# Nanobody substitutions against a D-alanyl carrier protein

A serine at the start of a helix marks this site on the D-alanyl carrier protein from Lachnospiraceae. In this family, it is the serine that carries the phosphopantetheine arm. Nothing here was measured: all structures and binding effects were predicted by computation.

Target: MKEDILEILAELCEDEVVKEEEDVELFESGLLDSMAYLELLMEIETRLGITISPSEVSKDDINTPAKFVEFVMNKA

Starting nanobody: QVKLQESGGGLVQPGESLTLSCAVSVRIPDYMAFGWYRQAPGKQREMVASILTPDLIDYLDSVKGRFTVSRDNTKNTVKLQMNSLKPEDTAIYYCNALIVTGGLLTSYWGQGTQVTVSS

The two are predicted to dock like this:
């Protein structure tokens, strides 16, 4: 599960750094933007069967790889 | 089909403000992200701002602090407040929507509204 989440995240960021640097800030760094984040949530649902509505999450709760993985796993 | 219609463009002087509005033909779900793009003659289209939630807003560096994007899902409207306009902001501004439908991403574009800032 964690590895699958990180793989999807790396694909959307187009950078493997998110698998290596669990505390990298995803939005301030430019690795993600609002459009890519919507795509990320769609891929999580499609590939892992976990549904996350954009309105149920605060940016601060998912703005690093570690936080995003934790959030998705708590929804599973 | 989602249809987008921009309005609020016009001719202004440097330092003035405009508010662009994008009317959306459907009720806006929270699975819909919006972007404002601009294209000046002879240049590539560039994203100016994007919004998914009030927390998830992105801006082109050159407009940060001057432009503000917002969405009102109950009024089916997305707005771009443009303050302290400069001649280099002159372009056609397009509203864009990205939506998930049946596991597919679909992008919709408006026809654009002209913004001209006198030099």
């Amino acid at each position: 599960m964690k590895e699958d989440i990180l793989e999807i995240l790396a694909e959307l960021c187009e950078d493997e750094v998110v698998k290596e640097e669990e505390d990298v800030e995803l939005f301030e760094s430019g690795l993600l933007d609002s459009m890519a984040y919507l795509e990320l949530l769609m891929e999580i649902e499609t590939r892992l069967g976990i549904t996350i509505s954009p309105s149920e999450v605060s940016k601060d709760d998912i703005n690093t790889p570690a936080k995003f993985v934790e959030f998705v796993m708590n929804k599973a | 089909q989602v249809k987008l219609q921009e309005s609020g463009g016009g001719l202004v002087q440097p330092g003035e403000s405009l508010t662009l509005s994008c009317a959306v033909s459907v009720r806006i779900p929270d699975y819909m992200a919006f972007g404002w793009y601009r294209q000046a003659p002879g240049k590539q289209r560039e994203m100016v701002a994007s919004i998914l939630t009030p927390d998830l807003i992105d801006y082109l560096d050159s407009v940060k602090g001057r432009f503000t994007v917002s969405r009102d899902n109950t009024k089916n409207t997305v707005k771009l407040q443009m303050n302290s306009l400069k001649p280099e902001d002159t372009a056609i501004y397009y509203c864009n929507a990205l939506i998930v439908t049946g596991g597919l991403l679909t992008s919709y574009w408006g026809q654009g509204t002209q913004v001209t800032v006198s030099s």

Numbering is sequential along each chain. Every substitution was in the nanobody, and each mutant was compared with the template, meaning the best design up to that point.

## Leu98Ile

The Leu98Ile mutant was predicted to associate less readily than the template. In CDR3, Leu98 had rested against target Met35 and Leu38, but the mutant had no reliable pose. Isoleucine is similarly greasy, so its branch nearer the backbone may have been the problem.

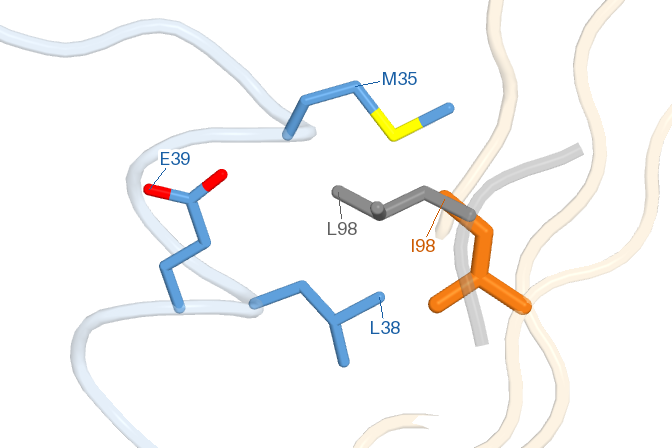
Leu98Ile beside target Met35, Leu38 and Glu39, with the old side chain gray, the new one orange and target residues blue. Throughout, dashed lines are the polar contacts of just the one model drawn; the text goes by what most predictions agree on, which may be fewer bonds.

## Gly35Asp, Leu52Asp and Asp55Lys

This combination was likely a setback, and no convincing complex emerged. Leu52 in CDR2 had covered target Tyr37, Leu38 and Pro54, a nonpolar patch where a carboxylate would plausibly be costly. Gly35 (CDR1) and Asp55 (CDR2) had only grazed the target, though either change could have contributed.

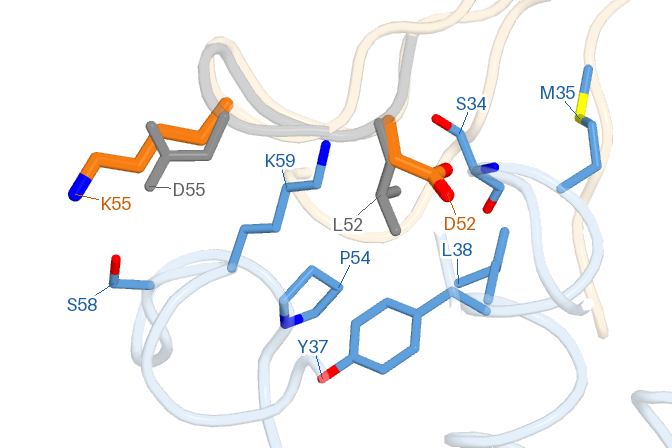
Leu52Asp and Asp55Lys, overlaid on the template's pose, near target Tyr37, Leu38, Pro54 and Lys59.

## Leu52Phe and Asp55Gly

Modeling suggested that this pair loosened binding. The pose became uncertain even though position 52 stayed hydrophobic. Phenylalanine may have fitted leucine's space poorly, or glycine may have made CDR2 too flexible.

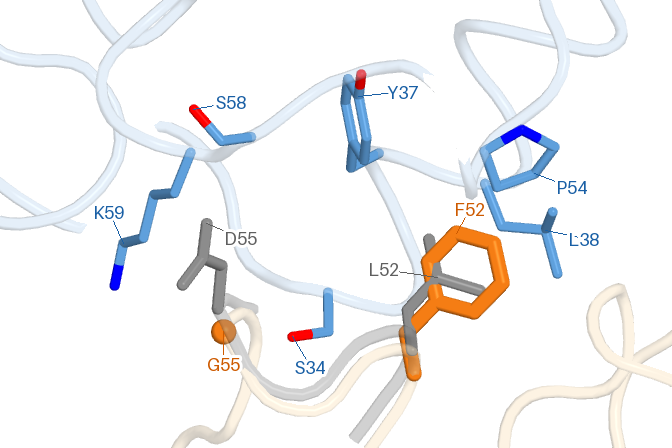
Leu52Phe and Asp55Gly near target Tyr37, Leu38, Pro54 and Lys59.

## Tyr31Phe, Leu52Val and Leu104Met

Think of these as a predicted downgrade, again without a dependable pose. Tyr31 in CDR1 had touched target Pro54, while Leu104 in CDR3 had only brushed target Met42. Valine perhaps fell short of the patch Leu52 had covered, but its effect was not isolated.

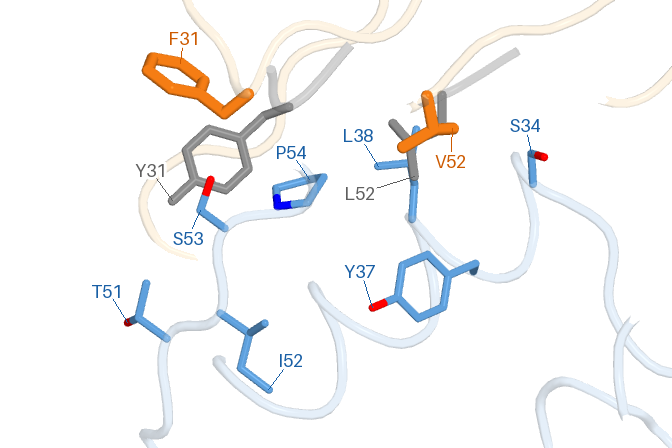
Leu52Val and Tyr31Phe near target Tyr37, Leu38 and Pro54.

## Asp55Arg, Leu104Phe and Leu105Ile

Placed in the template, these shifted predicted binding unfavorably and left the pose unresolved. Leu105 in CDR3 had lain against target Glu39 and Met42, a fit isoleucine might have disturbed. Arginine also put a positive charge near target Lys59.

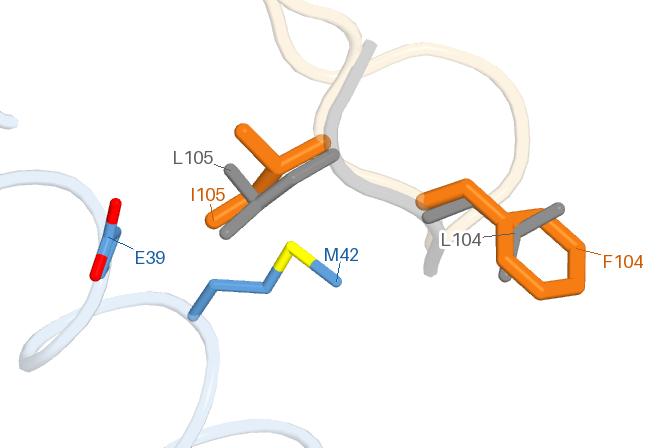
Leu105Ile and Leu104Phe beside target Glu39 and Met42.

## Leu52Trp

The Leu52Trp mutant was expected to associate less readily, and could not be placed with confidence. As a lone substitution, it showed that greater hydrophobic bulk was not enough here. The indole probably did not fit among target Tyr37, Leu38 and Pro54.

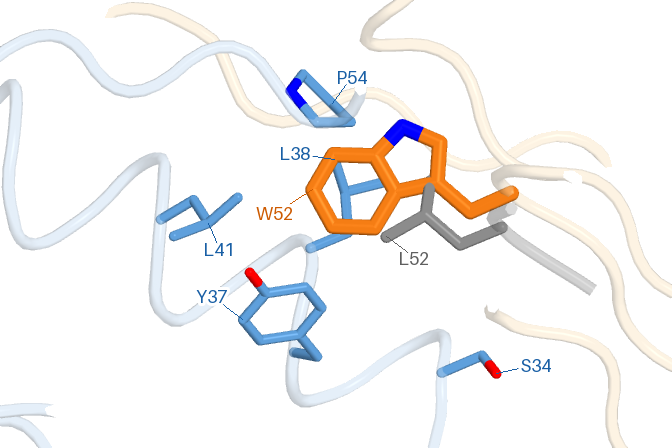
Leu52Trp among target Tyr37, Leu38, Leu41 and Pro54.

## Ile57Leu

Ile57Leu was likely a wash and was not kept. Both side chains at this CDR2 position merely skimmed target Ser34, so there was little packing to gain or lose.

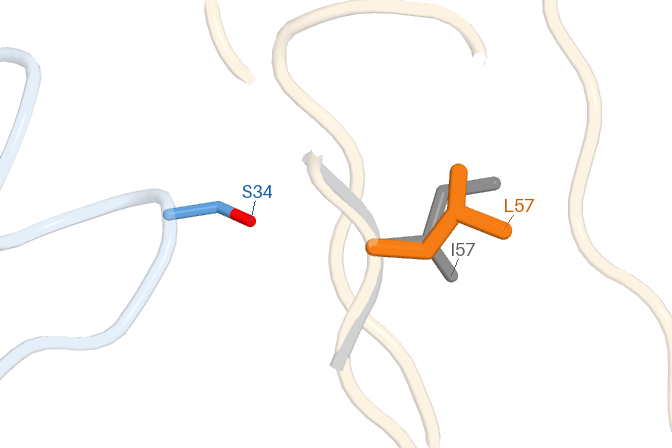
Ile57Leu beside target Ser34.

## Met32Ile and Leu52Val

The models suggested that this pair weakened binding, and they settled on no trustworthy pose. Met32 in CDR1 had made no steady target contact. Shortening Leu52 was the more obvious suspect, although isoleucine could have reshaped CDR1.

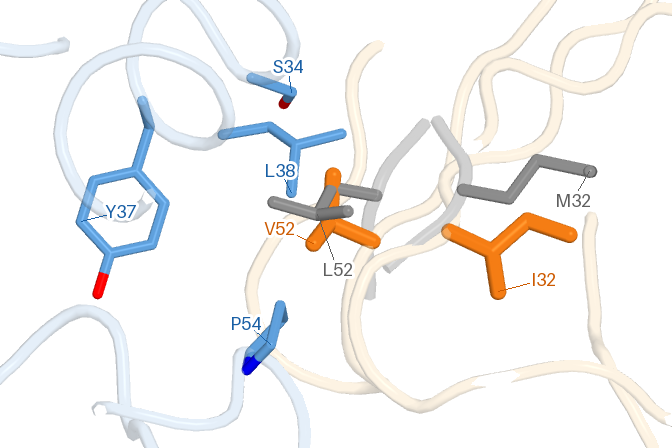
Leu52Val and Met32Ile, with target Tyr37, Leu38 and Pro54.

## Tyr31Trp

Tyr31Trp amounted to a large predicted upgrade and became the template. Tyrosine had reached only target Pro54. Tryptophan kept that contact and spread across target Leu38, Leu41, Met42, Ile52 and Ser53, apparently filling a largely hydrophobic groove between helix and loop.

Elsewhere in the nanobody, Ala33 met target Leu38 and Asp55 hydrogen-bonded to the backbone of target Lys59, while Leu52 lost touch with target Tyr37.

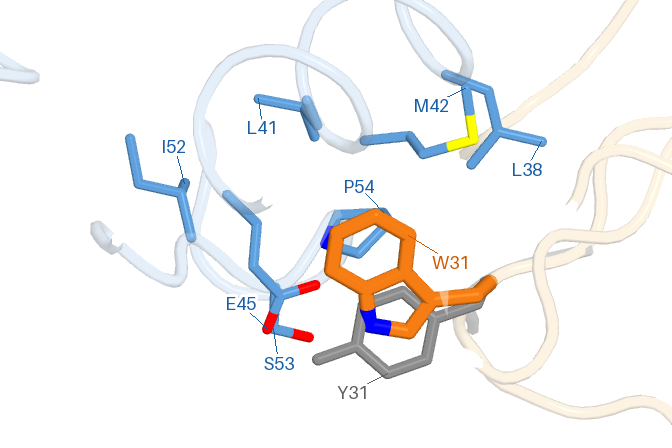
Tyr31Trp among target Leu38, Leu41, Met42, Ile52 and Pro54.

## Asp30Glu, Phe34Val and Leu105Phe

In the new template, these shifted predicted binding sharply for the worse. Glu30 in CDR1 kept aspartate's hydrogen bonds to target Ser53 and Ser55, and Phe105 still lay on target Glu39 and Met42. Position 34, also in CDR1, remained marginal to the interface. The contacts did not explain the loss.

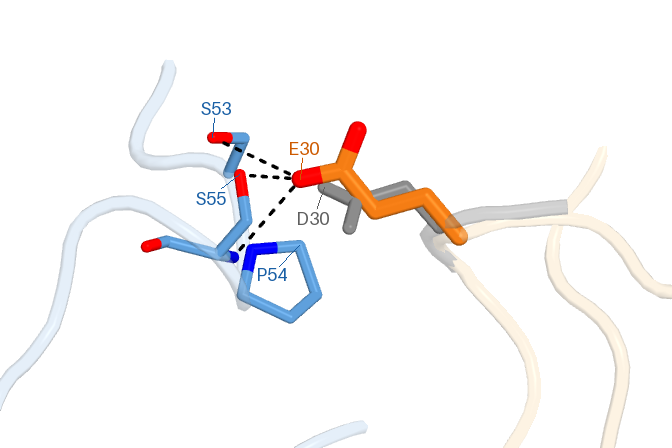
Asp30Glu beside target Ser53, Pro54 and Ser55.

## Asp30Thr, Ile51Leu and Leu98Phe

This mutant was predicted to associate far less readily and had no credible pose. Threonine removed the carboxylate that had bonded to target Ser53 and Ser55, and phenylalanine may have crowded target Met35 and Leu38. Ile51 in CDR2 had scarcely reached the target.

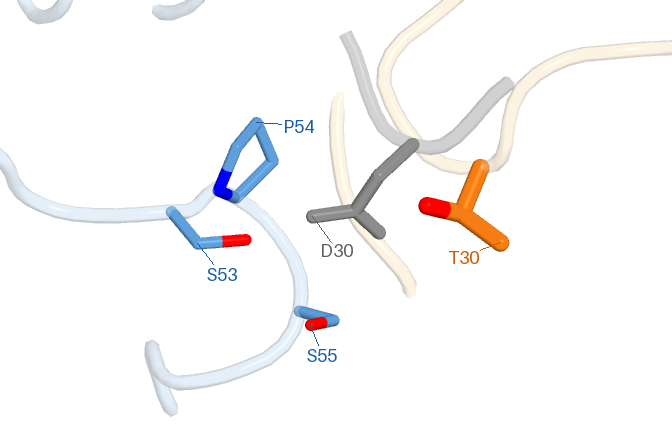
Asp30Thr, overlaid on the template's pose, near target Ser53, Pro54 and Ser55.

## Asp30Gln, Asp55Ala and Leu56Tyr

These were likely a major setback. Tyr56 in CDR2 kept leucine's packing on target Phe27, Tyr37 and Lys59 and added Ile62, but traded a backbone hydrogen bond to target Ser34 for bonds to the Val57 and Lys59 backbone.

Gln30 lost the bond to target Ser53, Ala55 lost those to target Ser58 and Lys59, and Trp31 slipped off target Met42. Together, these losses seemingly outweighed the added packing.

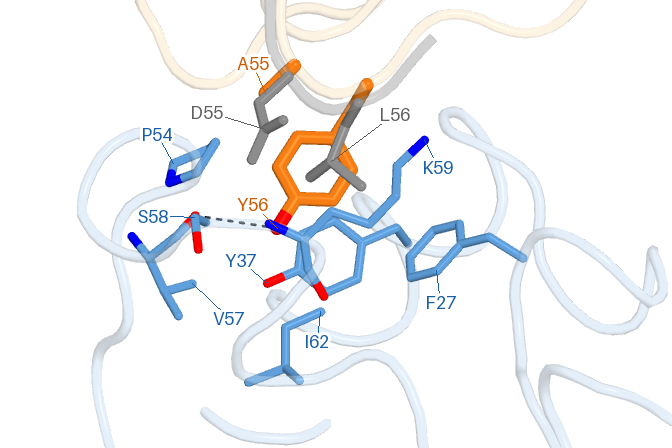
Leu56Tyr and Asp55Ala near target Phe27, Tyr37, Lys59 and Ile62.

## Trp31Tyr and Thr101Ser

The modeled complex suggested that this pair loosened binding greatly. Back as tyrosine, position 31 again touched only target Pro54. Position 101 in CDR3 had no steady contact in either form, so the emptied groove was the likely cause, mirroring Tyr31Trp.

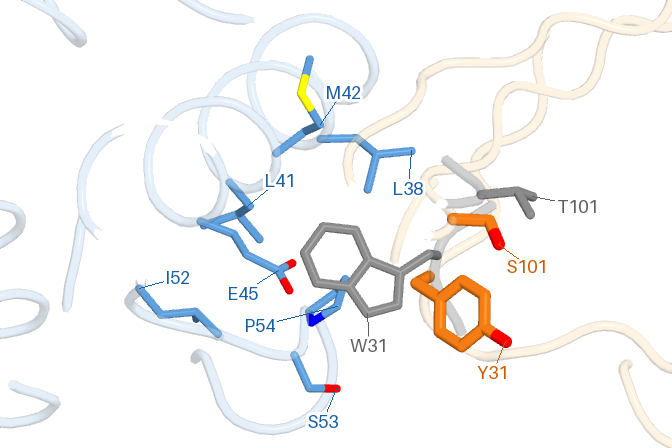
Trp31Tyr and Thr101Ser, with target Leu38, Leu41, Met42 and Pro54.

## Asp55Trp, Asp58Asn and Leu104Arg

Think of this set as a predicted upgrade, and all three substitutions entered the template. Asp55 had engaged target Ser58 and Lys59. Tryptophan packed against both, extended to target Phe27, Tyr37 and Ile62, and hydrogen-bonded to the target's Val57 backbone. Nanobody Leu52 also gained a backbone bond to target Ser34.

Asn58 in CDR2 preserved aspartate's bonds to target Ser34 while removing a negative charge beside target Asp33. Arg104 stayed peripheral. The new aromatic packing was an attractive explanation, but charge relief could also have helped.

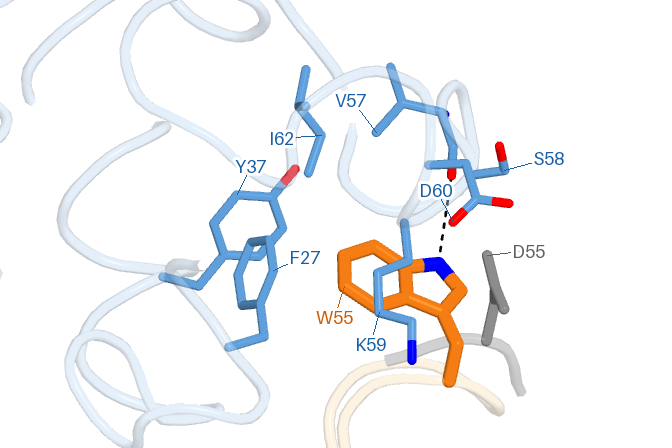
Asp55Trp among target Phe27, Tyr37, Val57, Lys59 and Ile62.

## Ile57Thr and Asn96Tyr

Added to the template, this pair shifted predicted binding favorably, and both were carried forward. Asn96 in CDR3 had hardly reached target Met35, whereas tyrosine packed against it, as aromatic rings often do with methionine. Thr57 still only skimmed target Ser34, making Tyr96 the likelier contributor.

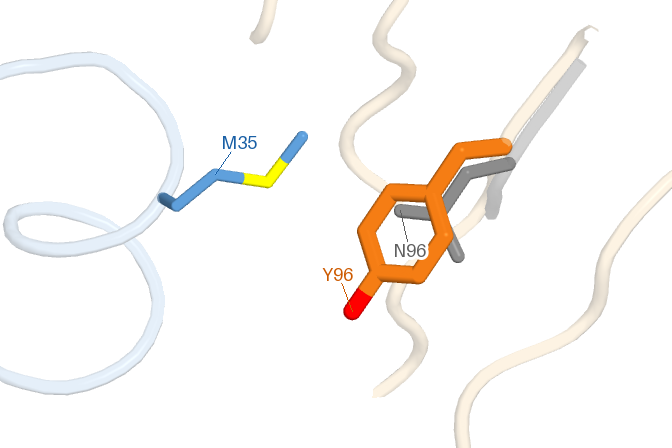
Asn96Tyr beside target Met35.

## Asp30Asn, Asn58Pro and Val100Gln

This mutant was expected to associate much less readily, and no firm pose was found. Proline could not reproduce Asn58's hydrogen bonds to target Ser34. Glutamine made CDR3 polar where Val100 had covered target Leu38 and Met42, and Asn30 removed the charge facing target Ser53 and Ser55. Any of these could have mattered.

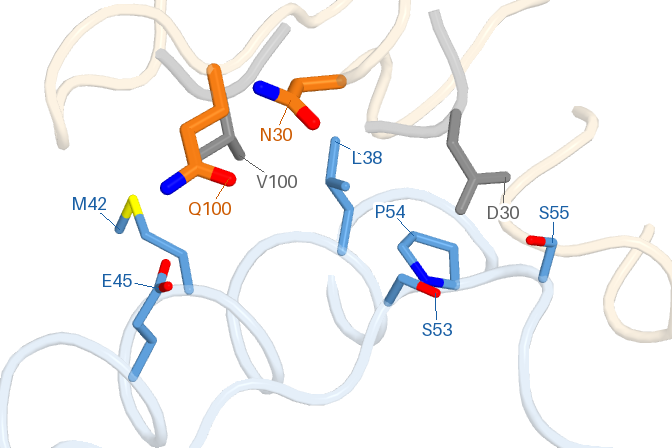
Asp30Asn and Val100Gln, overlaid on the template's pose, near target Leu38, Met42, Ser53 and Ser55.

## Gly35Ser, Leu52Tyr and Leu98Val

These were likely a severe setback. Tyr52 retained leucine's packing partners but lost the backbone bond to target Ser34, and Trp31 drew away from target Leu38 and Leu41, perhaps displaced by the added ring. The shorter Val98 no longer reached target Met35, which Ser35 barely approached.

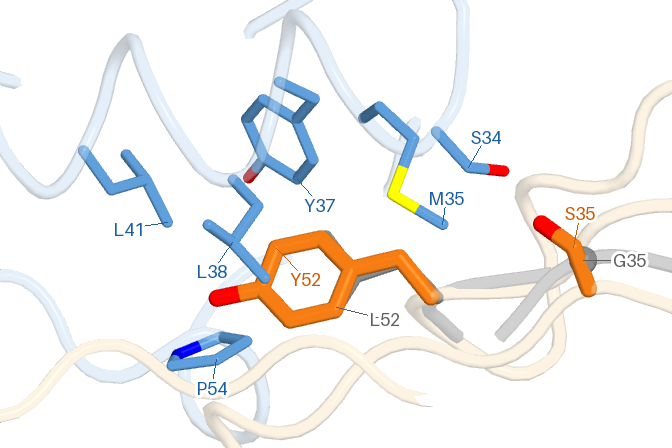
Leu52Tyr and Gly35Ser near target Ser34, Met35, Tyr37 and Leu38.

## Ala33Met, Trp55Thr and Val100Arg

The model suggested that this set weakened binding considerably. Thr55 bonded to the backbone of target Lys59 but gave up tryptophan's broad packing. Arg100 formed a salt bridge with target Glu45 while leaving Leu38. Met33 in CDR1 added contact with target Ser34, yet nanobody Leu52 lost its bond there. The new contacts apparently could not repay those losses.

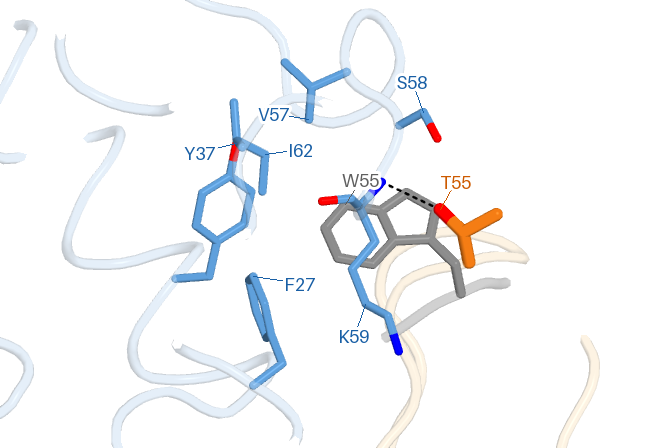
Trp55Thr near target Phe27, Tyr37, Lys59 and Ile62.

## What the predictions favor on this target

The best design carried Tyr31Trp, Asp55Trp, Ile57Thr, Asp58Asn, Asn96Tyr and Leu104Arg. It was predicted to bind far better than the starting nanobody, with a confidently modeled interface.

Final nanobody: QVKLQESGGGLVQPGESLTLSCAVSVRIPDWMAFGWYRQAPGKQREMVASILTPWLTNYLDSVKGRFTVSRDNTKNTVKLQMNSLKPEDTAIYYCYALIVTGGRLTSYWGQGTQVTVSS

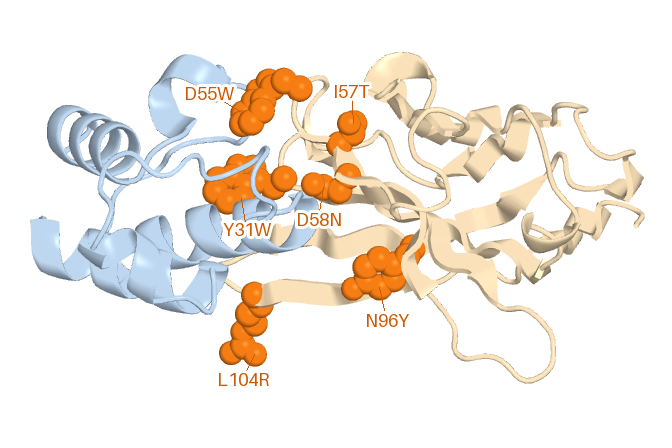
The final complex, with the target pale blue, the nanobody pale orange and substituted side chains as orange spheres.

The predictions favored large aromatics at selected nanobody positions. The clearest case was Trp31, in the groove formed by target Leu38, Leu41, Met42, Ile52 and Pro54. Trp55 against target Phe27, Tyr37 and Ile62, and Tyr96 on target Met35, were supported only in combination with other substitutions.

Other positions seemed to need a close aliphatic fit. Every mutant that replaced Leu52 or Leu98 fared worse, and Val100 and Leu105 supplied further cover along the target helix. Polar anchoring came from Asp30, facing target Ser53 and Ser55, and from Asn58 and the CDR2 backbone around target Ser34.

The models argued against resizing or rebranching those leucines, placing charge against the nonpolar patch, and giving up aromatic packing or the Ser34 hydrogen bonds for new contacts at the rim.